# Substitutions in a minibinder against a Sharpea hydrolase

A histidine in a loop, just ahead of a helix bearing leucines and charged side chains, marks this site on an alpha/beta hydrolase family protein from Sharpea. A 73-residue minibinder faces it with two helices.

Target: MVKKAVLLPGVGYNCDKPLLYYSGKVLTSQGYEVIKINYDLPQLDIKNHHELRMKLFEEAYRQSSEELSNARLNEADELIFVGKSIGCYVACLLHQRQYTHSRLVLLTPLIETFDLSPDGALVISGLEDPWADAKAIKKRAKDYNNQMIFLHGNHSLEVRGDYQGNLRRVGEVLDALTLFV

Starting binder: HHHHHHSESSKEQQEMLRILRKKAPKEKKLVERRAAAVAENSDSDDAEDYERRLRRAKRIYRLLLRLIPEVEQ

A model of the two together, with the target as the first chain:
């Protein structure tokens, strides 16, 4: 059985940051070959700039598809994409356009991700995420058979000054990932 | 056809240009600093790391330039 997993970062939240780093460790312990994506993208203030956001999402997809071109993901018996922020949108594009057998784990997705109609995904969002309104995310995730978890925290699932809670929330994400896989 | 192409597209394009015009000079300066660092460290054990960082900054700068539409030329 060939198992492959792809970690798809955000801009400014790479695969060495806690949520993705430890997700990679969990997936490796479950027998997955883990592939980590890196983007060459600028950090821009795009929160309220839809056209620019969509251009960056598509470029992130293009770079990811290029990095994955020789990874033989279609040959995997099990394929999981773990996305963070814009990486959630990229994961959905990879799923829809190339790898329909993949499963999706979406960490702190942006609302545009749900325009791609993820179904059967594990979705974990922050209740105080200024990039993604929690009520809107909850409503959109219910349109499909998604498993939703809401945790206190910002776009990184962190609360400023609360390192103990921040570490606990990483553990909660990993517990959910372990049950999903 | 008329969803967001006319009025919102023009406003979004001008705001996008403002953001890109603000960011692109900063990235150009970063390219220049990293080019100097490559030259200063050509004989170091870390030379490849300096060159890798320069290549990344150059790619990001070129992407920023591609995102700027040419309508202002």
């Amino acid at each position: 059985m060939v198992k492959k997993a792809v970690l798809l970062p955000g801009v400014g939240y790479n695969c060495d940051k806690p949520l993705l780093y430890y997700s990679g460790k969990v997936l490796t312990s479950q027998g997955y070959e883990v592939i980590k994506i890196n983007y060459d993208l600028p950090q821009l203030d795009i929160k309220n700039h839809h056209e620019l956001r969509m251009k960056l999402f598509e470029e992130a997809y293009r770079q990811s598809s290029e990095e994955l071109s020789n990874a033989r993901l279609n040959e995997a018996d099990e394929l999981i994409f773990v996305g963070k922020s814009i990486g959630c949108y990229v994961a959905c594009l990879l799923h829809q356009r190339q790898y329909t057998h993949s499963r999706l784990v979406l960490l702190t997705p942006l609302i545009e991700t749900f325009d791609l109609s993820p179904d059967g995904a594990l979705v974990i969002s922050g209740l105080e995420d200024p990039w993604a309104d929690a009520k809107a995310i909850k409503k959109r995730a219910k349109d499909y058979n998604n498993q939703m978890i809401f945790l206190h925290g910002n776009h990184s699932l962190e609360v400023r000054g609360d390192y103990q809670g921040n570490l606990r929330r990483v553990g909660e994400v990993l517990d959910a990932l372990t049950l999903f896989v | 056809h008329h969803h967001h192409h006319h009025s919102e597209s023009s406003k979004e394009q001008q705001e996008m240009l403002r953001i890109l015009r603000k960011k692109a000079p900063k990235e150009k300066k970063l390219v220049e600093r990293r080019a100097a660092a490559v030259a200063e460290n050509s004989d170091s054990d870390d030379a490849e790391d300096y060159e890798r960082r320069l290549r990344r900054a150059k790619r990001i700068y070129r992407l920023l330039l591609r995102l700027i539409p040419e309508v202002e030329q």

All structures and outcomes here are computed predictions about the interface, not measurements. Each trial alters the baseline, meaning the best design so far, and its substitutions carry forward only if they improve on it.

## Trial 1: M16L, R56H

Binder Met16, in helix 1, rests on target Leu52 and Lys55. Binder Arg56, in helix 2, salt-bridges target Asp40 and hydrogen-bonds to the backbone of target Tyr39. Do M16L and R56H damage binding?

Prediction: They do; binding suffers. Leu16 touches target His49 and Leu52, while His56 hydrogen-bonds to target Asp40. Losing arginine's salt bridge and backbone bond may be the cost in this pose.

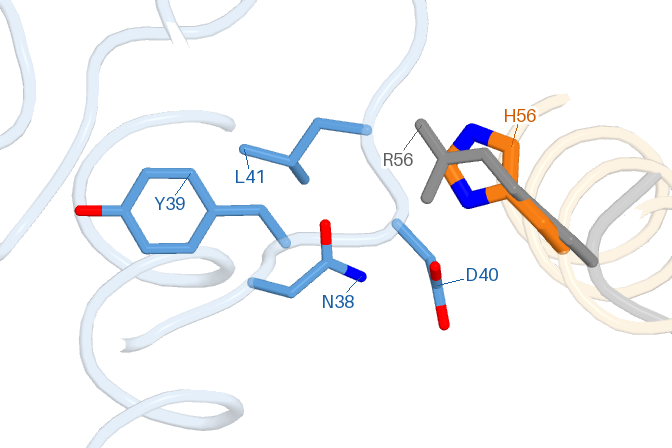
R56H, with the old side chain gray, the new one orange, and target Asn38, Tyr39, Asp40 and Leu41 blue. Dashes in these pictures mark polar contacts in a single prediction; a bond that most other predictions lack is treated as absent in the text.

## Trial 2: E15D, R66E

Binder Glu15, in helix 1, lies against target His49. Binder Arg66, in helix 2, pairs with target Glu59 but sits near positive target Arg62. How do E15D and R66E affect recognition?

Prediction: Recognition improves, and both join the baseline. The pose shifts: Asp15 hydrogen-bonds to target His49, binder Glu66 salt-bridges target Lys55, and binder Arg34 pairs with target Asp40. Better charge matching probably helps, though neither substitution is tested alone.

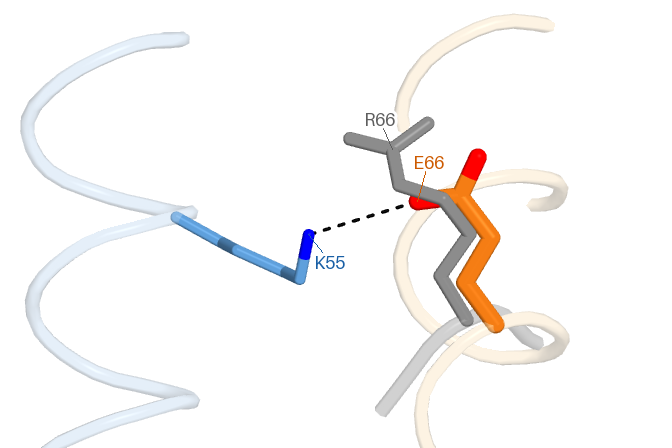
R66E beside target Lys55, with the old binder laid onto the new pose.

## Trial 3: E12R, R52Y, R56H

Binder Glu12 grazes target Asn48 and His49, and binder Arg52 grazes target Glu66 and Glu67. Binder Arg56 now salt-bridges both those glutamates and bonds to target Gln63's backbone. Do E12R, R52Y and R56H reduce binding?

Prediction: Yes, sharply. No reliable pose emerges. Removing arginines from beside an acidic patch may contribute.

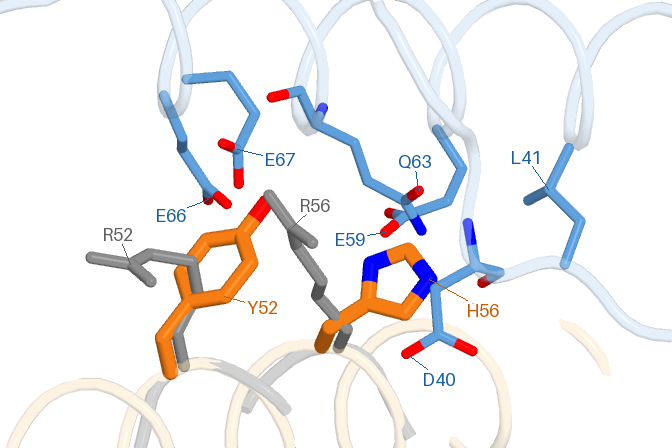
R56H and R52Y overlaid on the earlier pose, with target Asp40, Gln63, Glu66 and Glu67.

## Trial 4: R56H, I60D

Binder Arg56 pairs with target Glu66 and Glu67, while binder Ile60, a turn along, nestles against target Leu41, Pro42 and Glu59. Do R56H and I60D damage binding?

Prediction: They do, severely, and the binder cannot be placed with confidence. Aspartate probably suits neither the nonpolar patch nor the negative charge of target Glu59.

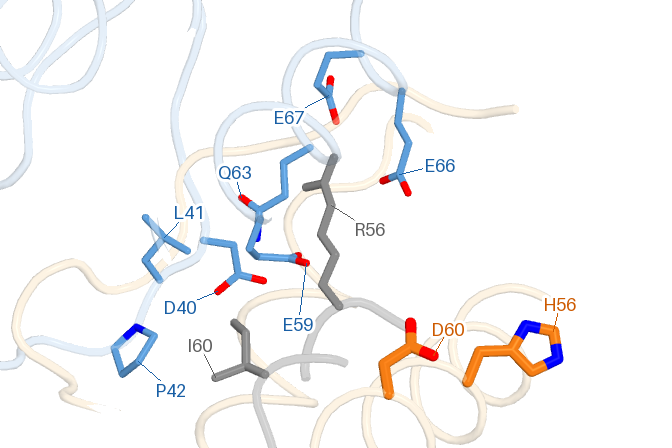
I60D and R56H overlaid on the earlier pose, with target Leu41, Pro42, Glu59 and Glu66.

## Trial 5: M16L, R56H

Binder Met16 now rests on target His49, and binder Arg56 engages target Gln63, Glu66 and Glu67. What do M16L and R56H do to recognition on this baseline?

Prediction: Recognition improves, and both are kept. Leu16 spans target His49 and Leu52. His56 hydrogen-bonds to target Asp40 and Glu66 and lies against target Gln63. The same pair loses in trial 1, so context matters: perhaps binder Arg34, now paired with target Asp40, frees position 56 from that role.

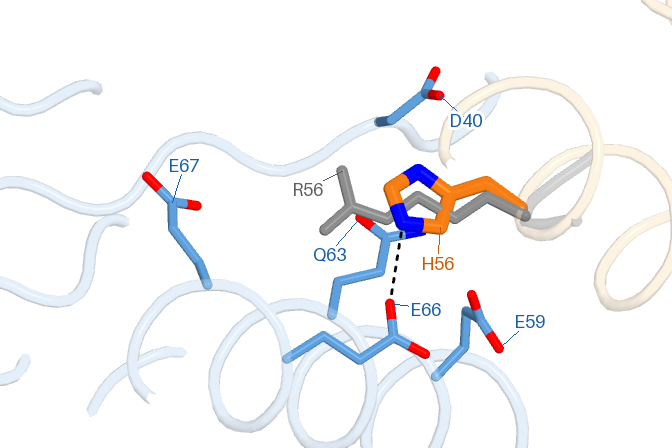
R56H among target Asp40, Glu59, Gln63, Glu66 and Glu67.

## Trial 6: I60M, L67N

Along helix 2, binder Ile60 touches target Leu41, Pro42 and Glu59, and binder Leu67 touches target Glu51, Leu52 and Lys55. Do I60M and L67N reduce binding?

Prediction: Yes, greatly, leaving no dependable pose. Polar asparagine probably cannot replace leucine's packing, and the longer methionine may fit poorly.

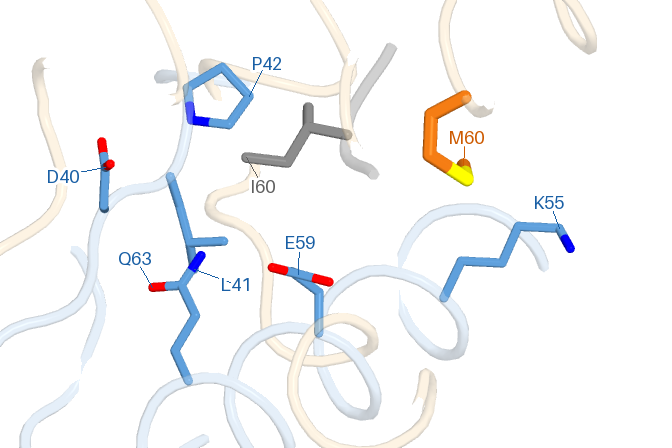
I60M overlaid on the earlier pose, with target Leu41, Pro42, Lys55 and Glu59.

## Trial 7: R53V, L63V

Binder Arg53 only brushes target Asp40, while binder Leu63 leans on target Lys55. Do R53V and L63V damage binding?

Prediction: They do; binding suffers badly, and the pose is uncertain. Valine may be too short at position 63, and its low helix propensity could unsettle helix 2 at either position.

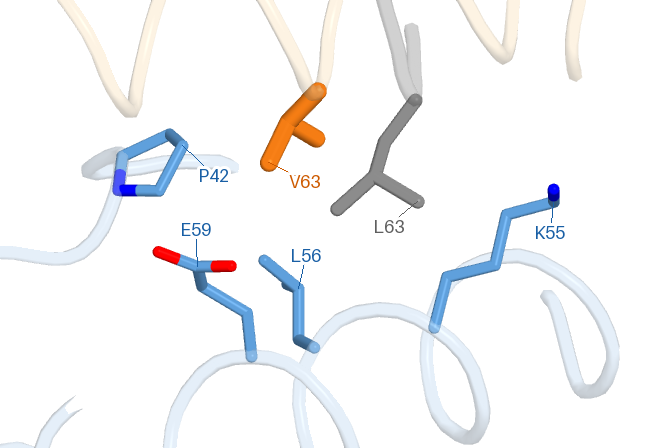
L63V near target Pro42, Lys55, Leu56 and Glu59.

## Trial 8: E12S, E66Q

Binder Glu12 skims target His49, and binder Glu66 salt-bridges target Lys55. How does recognition respond to E12S and E66Q?

Prediction: Recognition suffers greatly, with no trustworthy pose. Glutamine keeps glutamate's size without its charge, so a lost salt bridge is a plausible cause, although serine may share the blame.

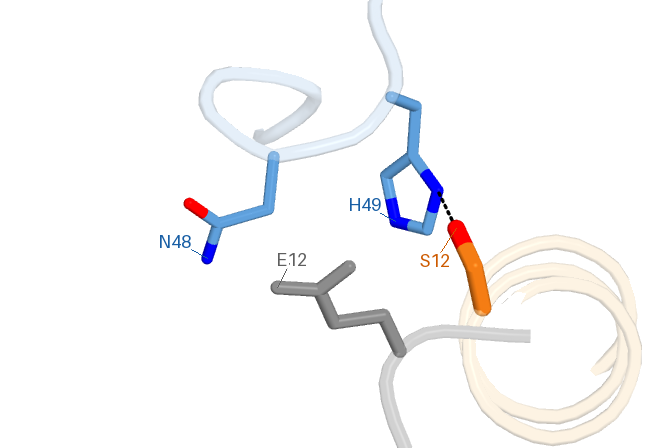
E12S beside target Asn48 and His49.

## Trial 9: K23E, E66F

Binder Lys23, in helix 1, touches target Leu44 and hydrogen-bonds to target Gln43's backbone. Binder Glu66 pairs with target Lys55. Do K23E and E66F reduce binding?

Prediction: Yes, by a wide margin. Glu23 still touches target Leu44 but lacks the backbone bond, and Phe66 finds no lasting partner. The pose shifts, with binder Arg59 replacing Arg34 at target Asp40. Losing the link to target Lys55 may drive the change.

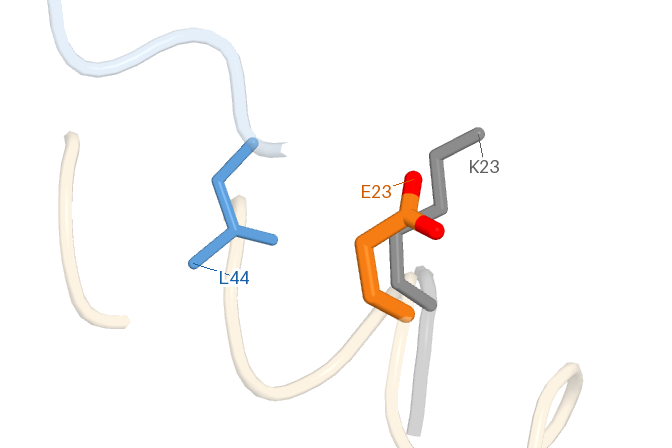
K23E beside target Leu44, with the old binder laid onto the new pose.

## Trial 10: L16K, E66D

Binder Leu16 covers target His49 and Leu52, and binder Glu66 reaches target Lys55. Do L16K and E66D damage binding?

Prediction: They do, heavily, and no convincing pose is found. Lysine brings charge to a nonpolar contact, and aspartate may be too short for the salt bridge; either could explain the loss.

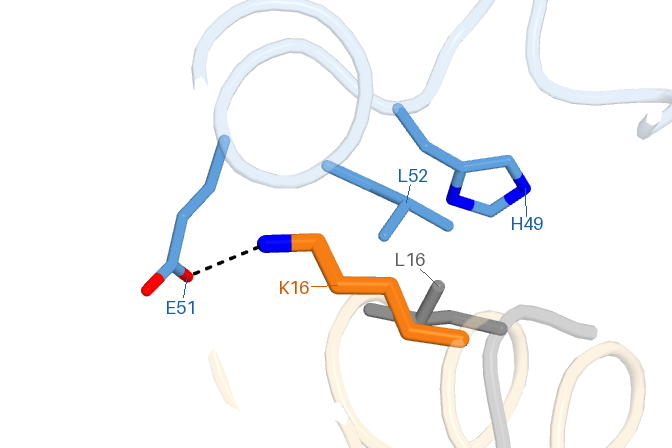
L16K near target His49, Glu51 and Leu52.

## Trial 11: E27Q, E32K, R34M

In the binder's helix 1, Glu27 grazes target Pro42, Glu32 has no regular target partner, and Arg34 salt-bridges target Asp40. How do E27Q, E32K and R34M affect recognition?

Prediction: Recognition falls steeply. None of the new side chains holds a target contact, and the binder shifts, separating its Asp15 from target His49 and its Glu66 from target Lys55. Arg34 may help set the whole pose.

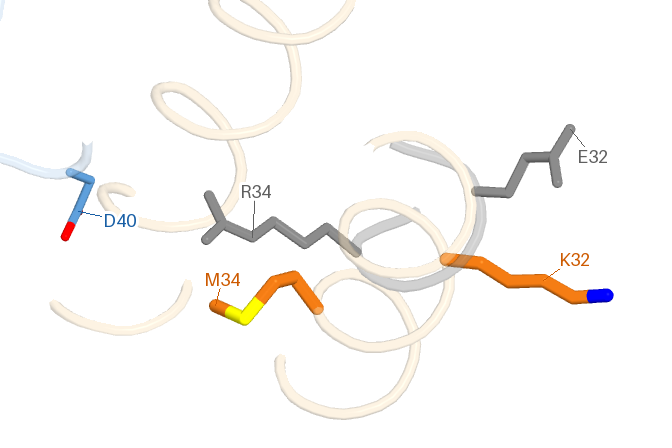
R34M and E32K with target Asp40.

## Trial 12: L63M, E66V

Binder Leu63 and Glu66 both meet target Lys55, through packing and a salt bridge respectively. Do L63M and E66V reduce binding?

Prediction: Yes, drastically. Met63 spreads over target Pro42, Lys55, Leu56 and Glu59, but Val66 hardly reaches the lysine. In the shifted pose, binder Asp15 and Lys23 lose their hydrogen bonds. Extra packing apparently cannot repay the lost polar contacts.

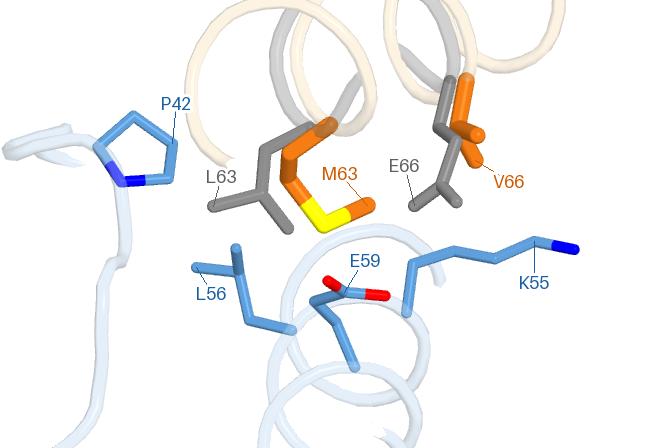
L63M and E66V with target Pro42, Lys55, Leu56 and Glu59, the old binder laid onto the new pose.

## Trial 13: D15Y, E27W, L67D

Binder Asp15 hydrogen-bonds to target His49, binder Glu27 brushes target Pro42, and binder Leu67 rests on target Glu51, Leu52 and Lys55. Do D15Y, E27W and L67D damage binding?

Prediction: They do, severely. Trp27 covers target Asp40, Leu41 and Pro42, and Asp67 salt-bridges target Lys55, but Tyr15 only grazes target Asp45. Losing the histidine bond and leucine's packing probably outweighs the gains.

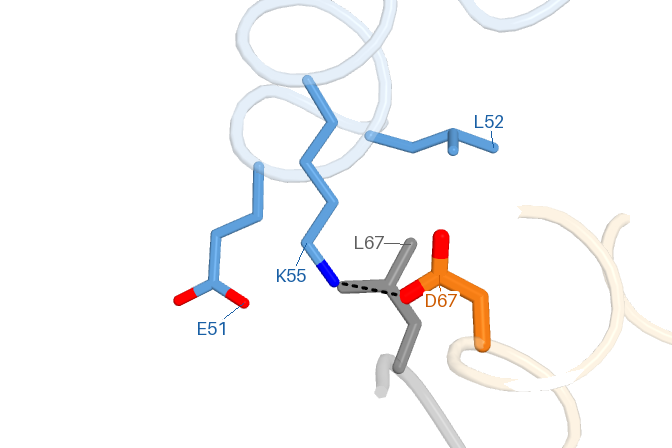
L67D beside target Glu51, Leu52 and Lys55.

## Trial 14: R52M, E66K

Binder Arg52 lightly touches target Glu66, while the binder's own Glu66 pairs with target Lys55. What happens to recognition with R52M and E66K?

Prediction: Recognition suffers. Neither new side chain keeps a target contact, and the pose shifts, bringing binder Arg59 to target Asp40 in place of binder Arg34. Reversing the charge that faced target Lys55 is the likely cause.

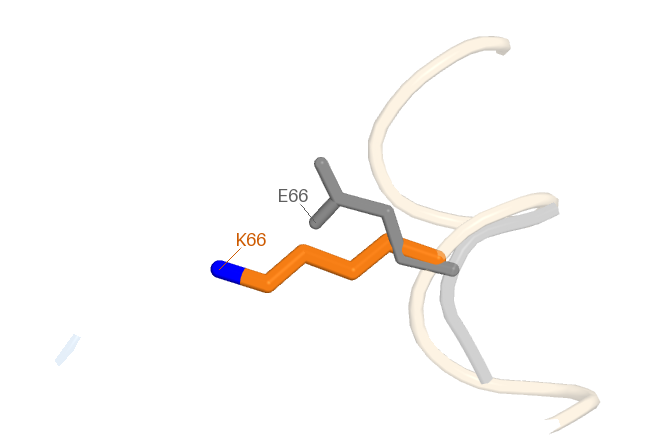
E66K, with the old binder laid onto the new pose and no target residue near enough to draw.

## Trial 15: E12L, R59Q

Binder Glu12 skims target His49. Binder Arg59, in helix 2, salt-bridges target Glu59 and Glu66 while lying against target Arg62. Do E12L and R59Q reduce binding?

Prediction: Yes, sharply, and the binder's placement is unresolved. Glutamine would ease repulsion from target Arg62, but the salt bridges probably matter more. Leu12 may also contribute.

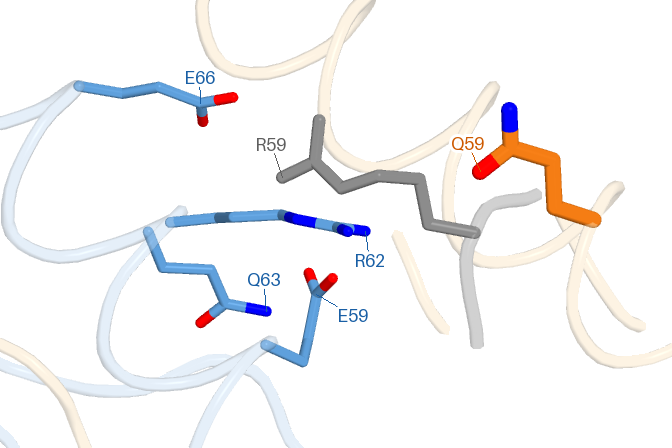
R59Q overlaid on the earlier pose, with target Glu59, Arg62, Gln63 and Glu66.

## Trial 16: E12N, K23A, I60V

Binder Glu12 grazes target His49, binder Lys23 meets target Leu44 and the backbone of target Gln43, and binder Ile60 touches target Leu41, Pro42 and Glu59. Do E12N, K23A and I60V damage binding?

Prediction: They don't; binding improves, and all three enter the baseline. Asn12 hydrogen-bonds to target His49 and the backbone of target Asn48. Ala23 loses the backbone bond but still touches target Leu44, Val60 keeps target Pro42, and binder Ile19 gains target Asp45. The new hydrogen bonds may explain the gain, though no substitution is isolated.

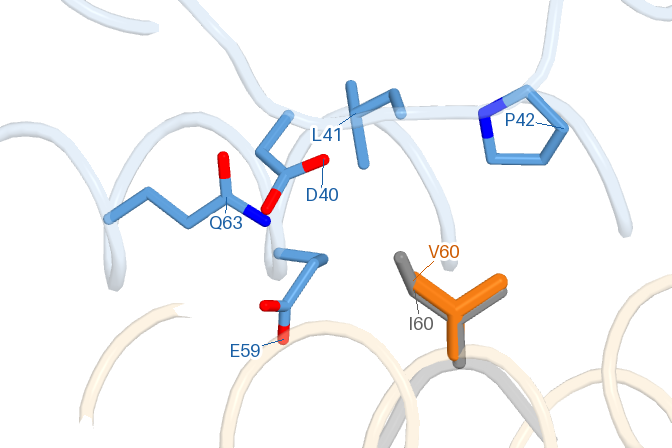
I60V among target Asp40, Leu41, Pro42, Glu59 and Gln63.

## Trial 17: E27M, R55K, R59D

Binder Glu27 and Arg55 brush target Pro42 and Glu66 respectively, and binder Arg59 bridges target Glu59 and Glu66. How do E27M, R55K and R59D affect recognition?

Prediction: Recognition suffers greatly. Met27 rests on target Pro42. Asp59 pairs with target Arg62 but sits near negative target Glu59, while binder Lys55 approaches that same arginine. Binder Asn12 loses its bond to target His49, and binder Glu66 its salt bridge. Mismatched charges probably disturb the wider interface.

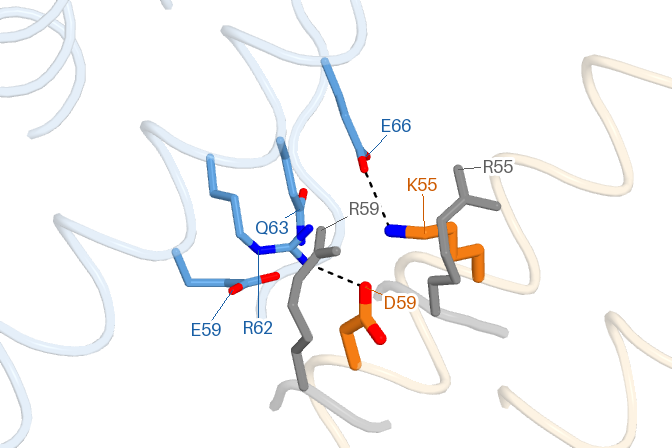
R59D and R55K near target Glu59, Arg62, Gln63 and Glu66.

## The resulting design

The best design comes from trial 16 and carries E12N, E15D, M16L, K23A, R56H, I60V and R66E. Its predicted binding is far better than the starting binder's, and its interface is modelled with confidence.

Final binder: HHHHHHSESSKNQQDLLRILRKAAPKEKKLVERRAAAVAENSDSDDAEDYERRLRHAKRVYRLLLELIPEVEQ

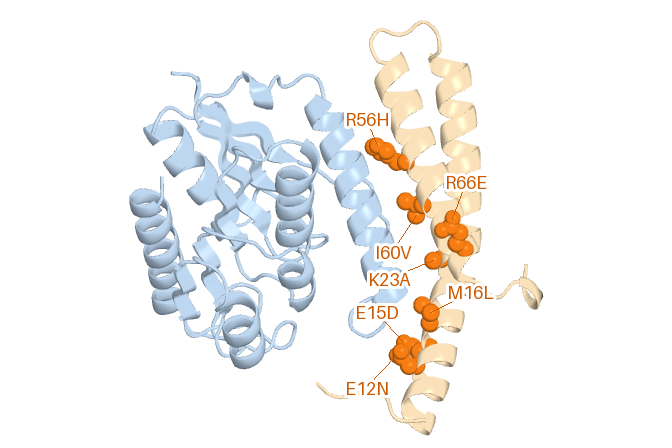
The whole final complex, with the target pale blue, the binder pale orange and side chains that differ from the start as orange spheres.

## What this target wants

On the binder's helix 1, the predictions favor short hydrogen-bonding side chains, Asn12 and Asp15, around target His49, with Leu16 covering that histidine and target Leu52. Binder Ile19 and Ala23 supply packing against the target loop, and binder Arg34 offers a positive charge to target Asp40.

On helix 2, they favor His56 between target Asp40 and Glu66, though only once Asp15 and Glu66 are present in the binder. Binder Arg59 suits target Glu59 and Glu66, and a glutamate at binder position 66 suits target Lys55. Aliphatic side chains complete the face: binder Val60 on target Pro42, and binder Leu63 and Leu67 around target Lys55.

The predictions disfavor charged or polar side chains at binder positions 16, 60 and 67, and replacing binder Arg34, Arg59 or Glu66, even when new packing appears. Because every trial combines substitutions, these preferences for single positions remain inferences.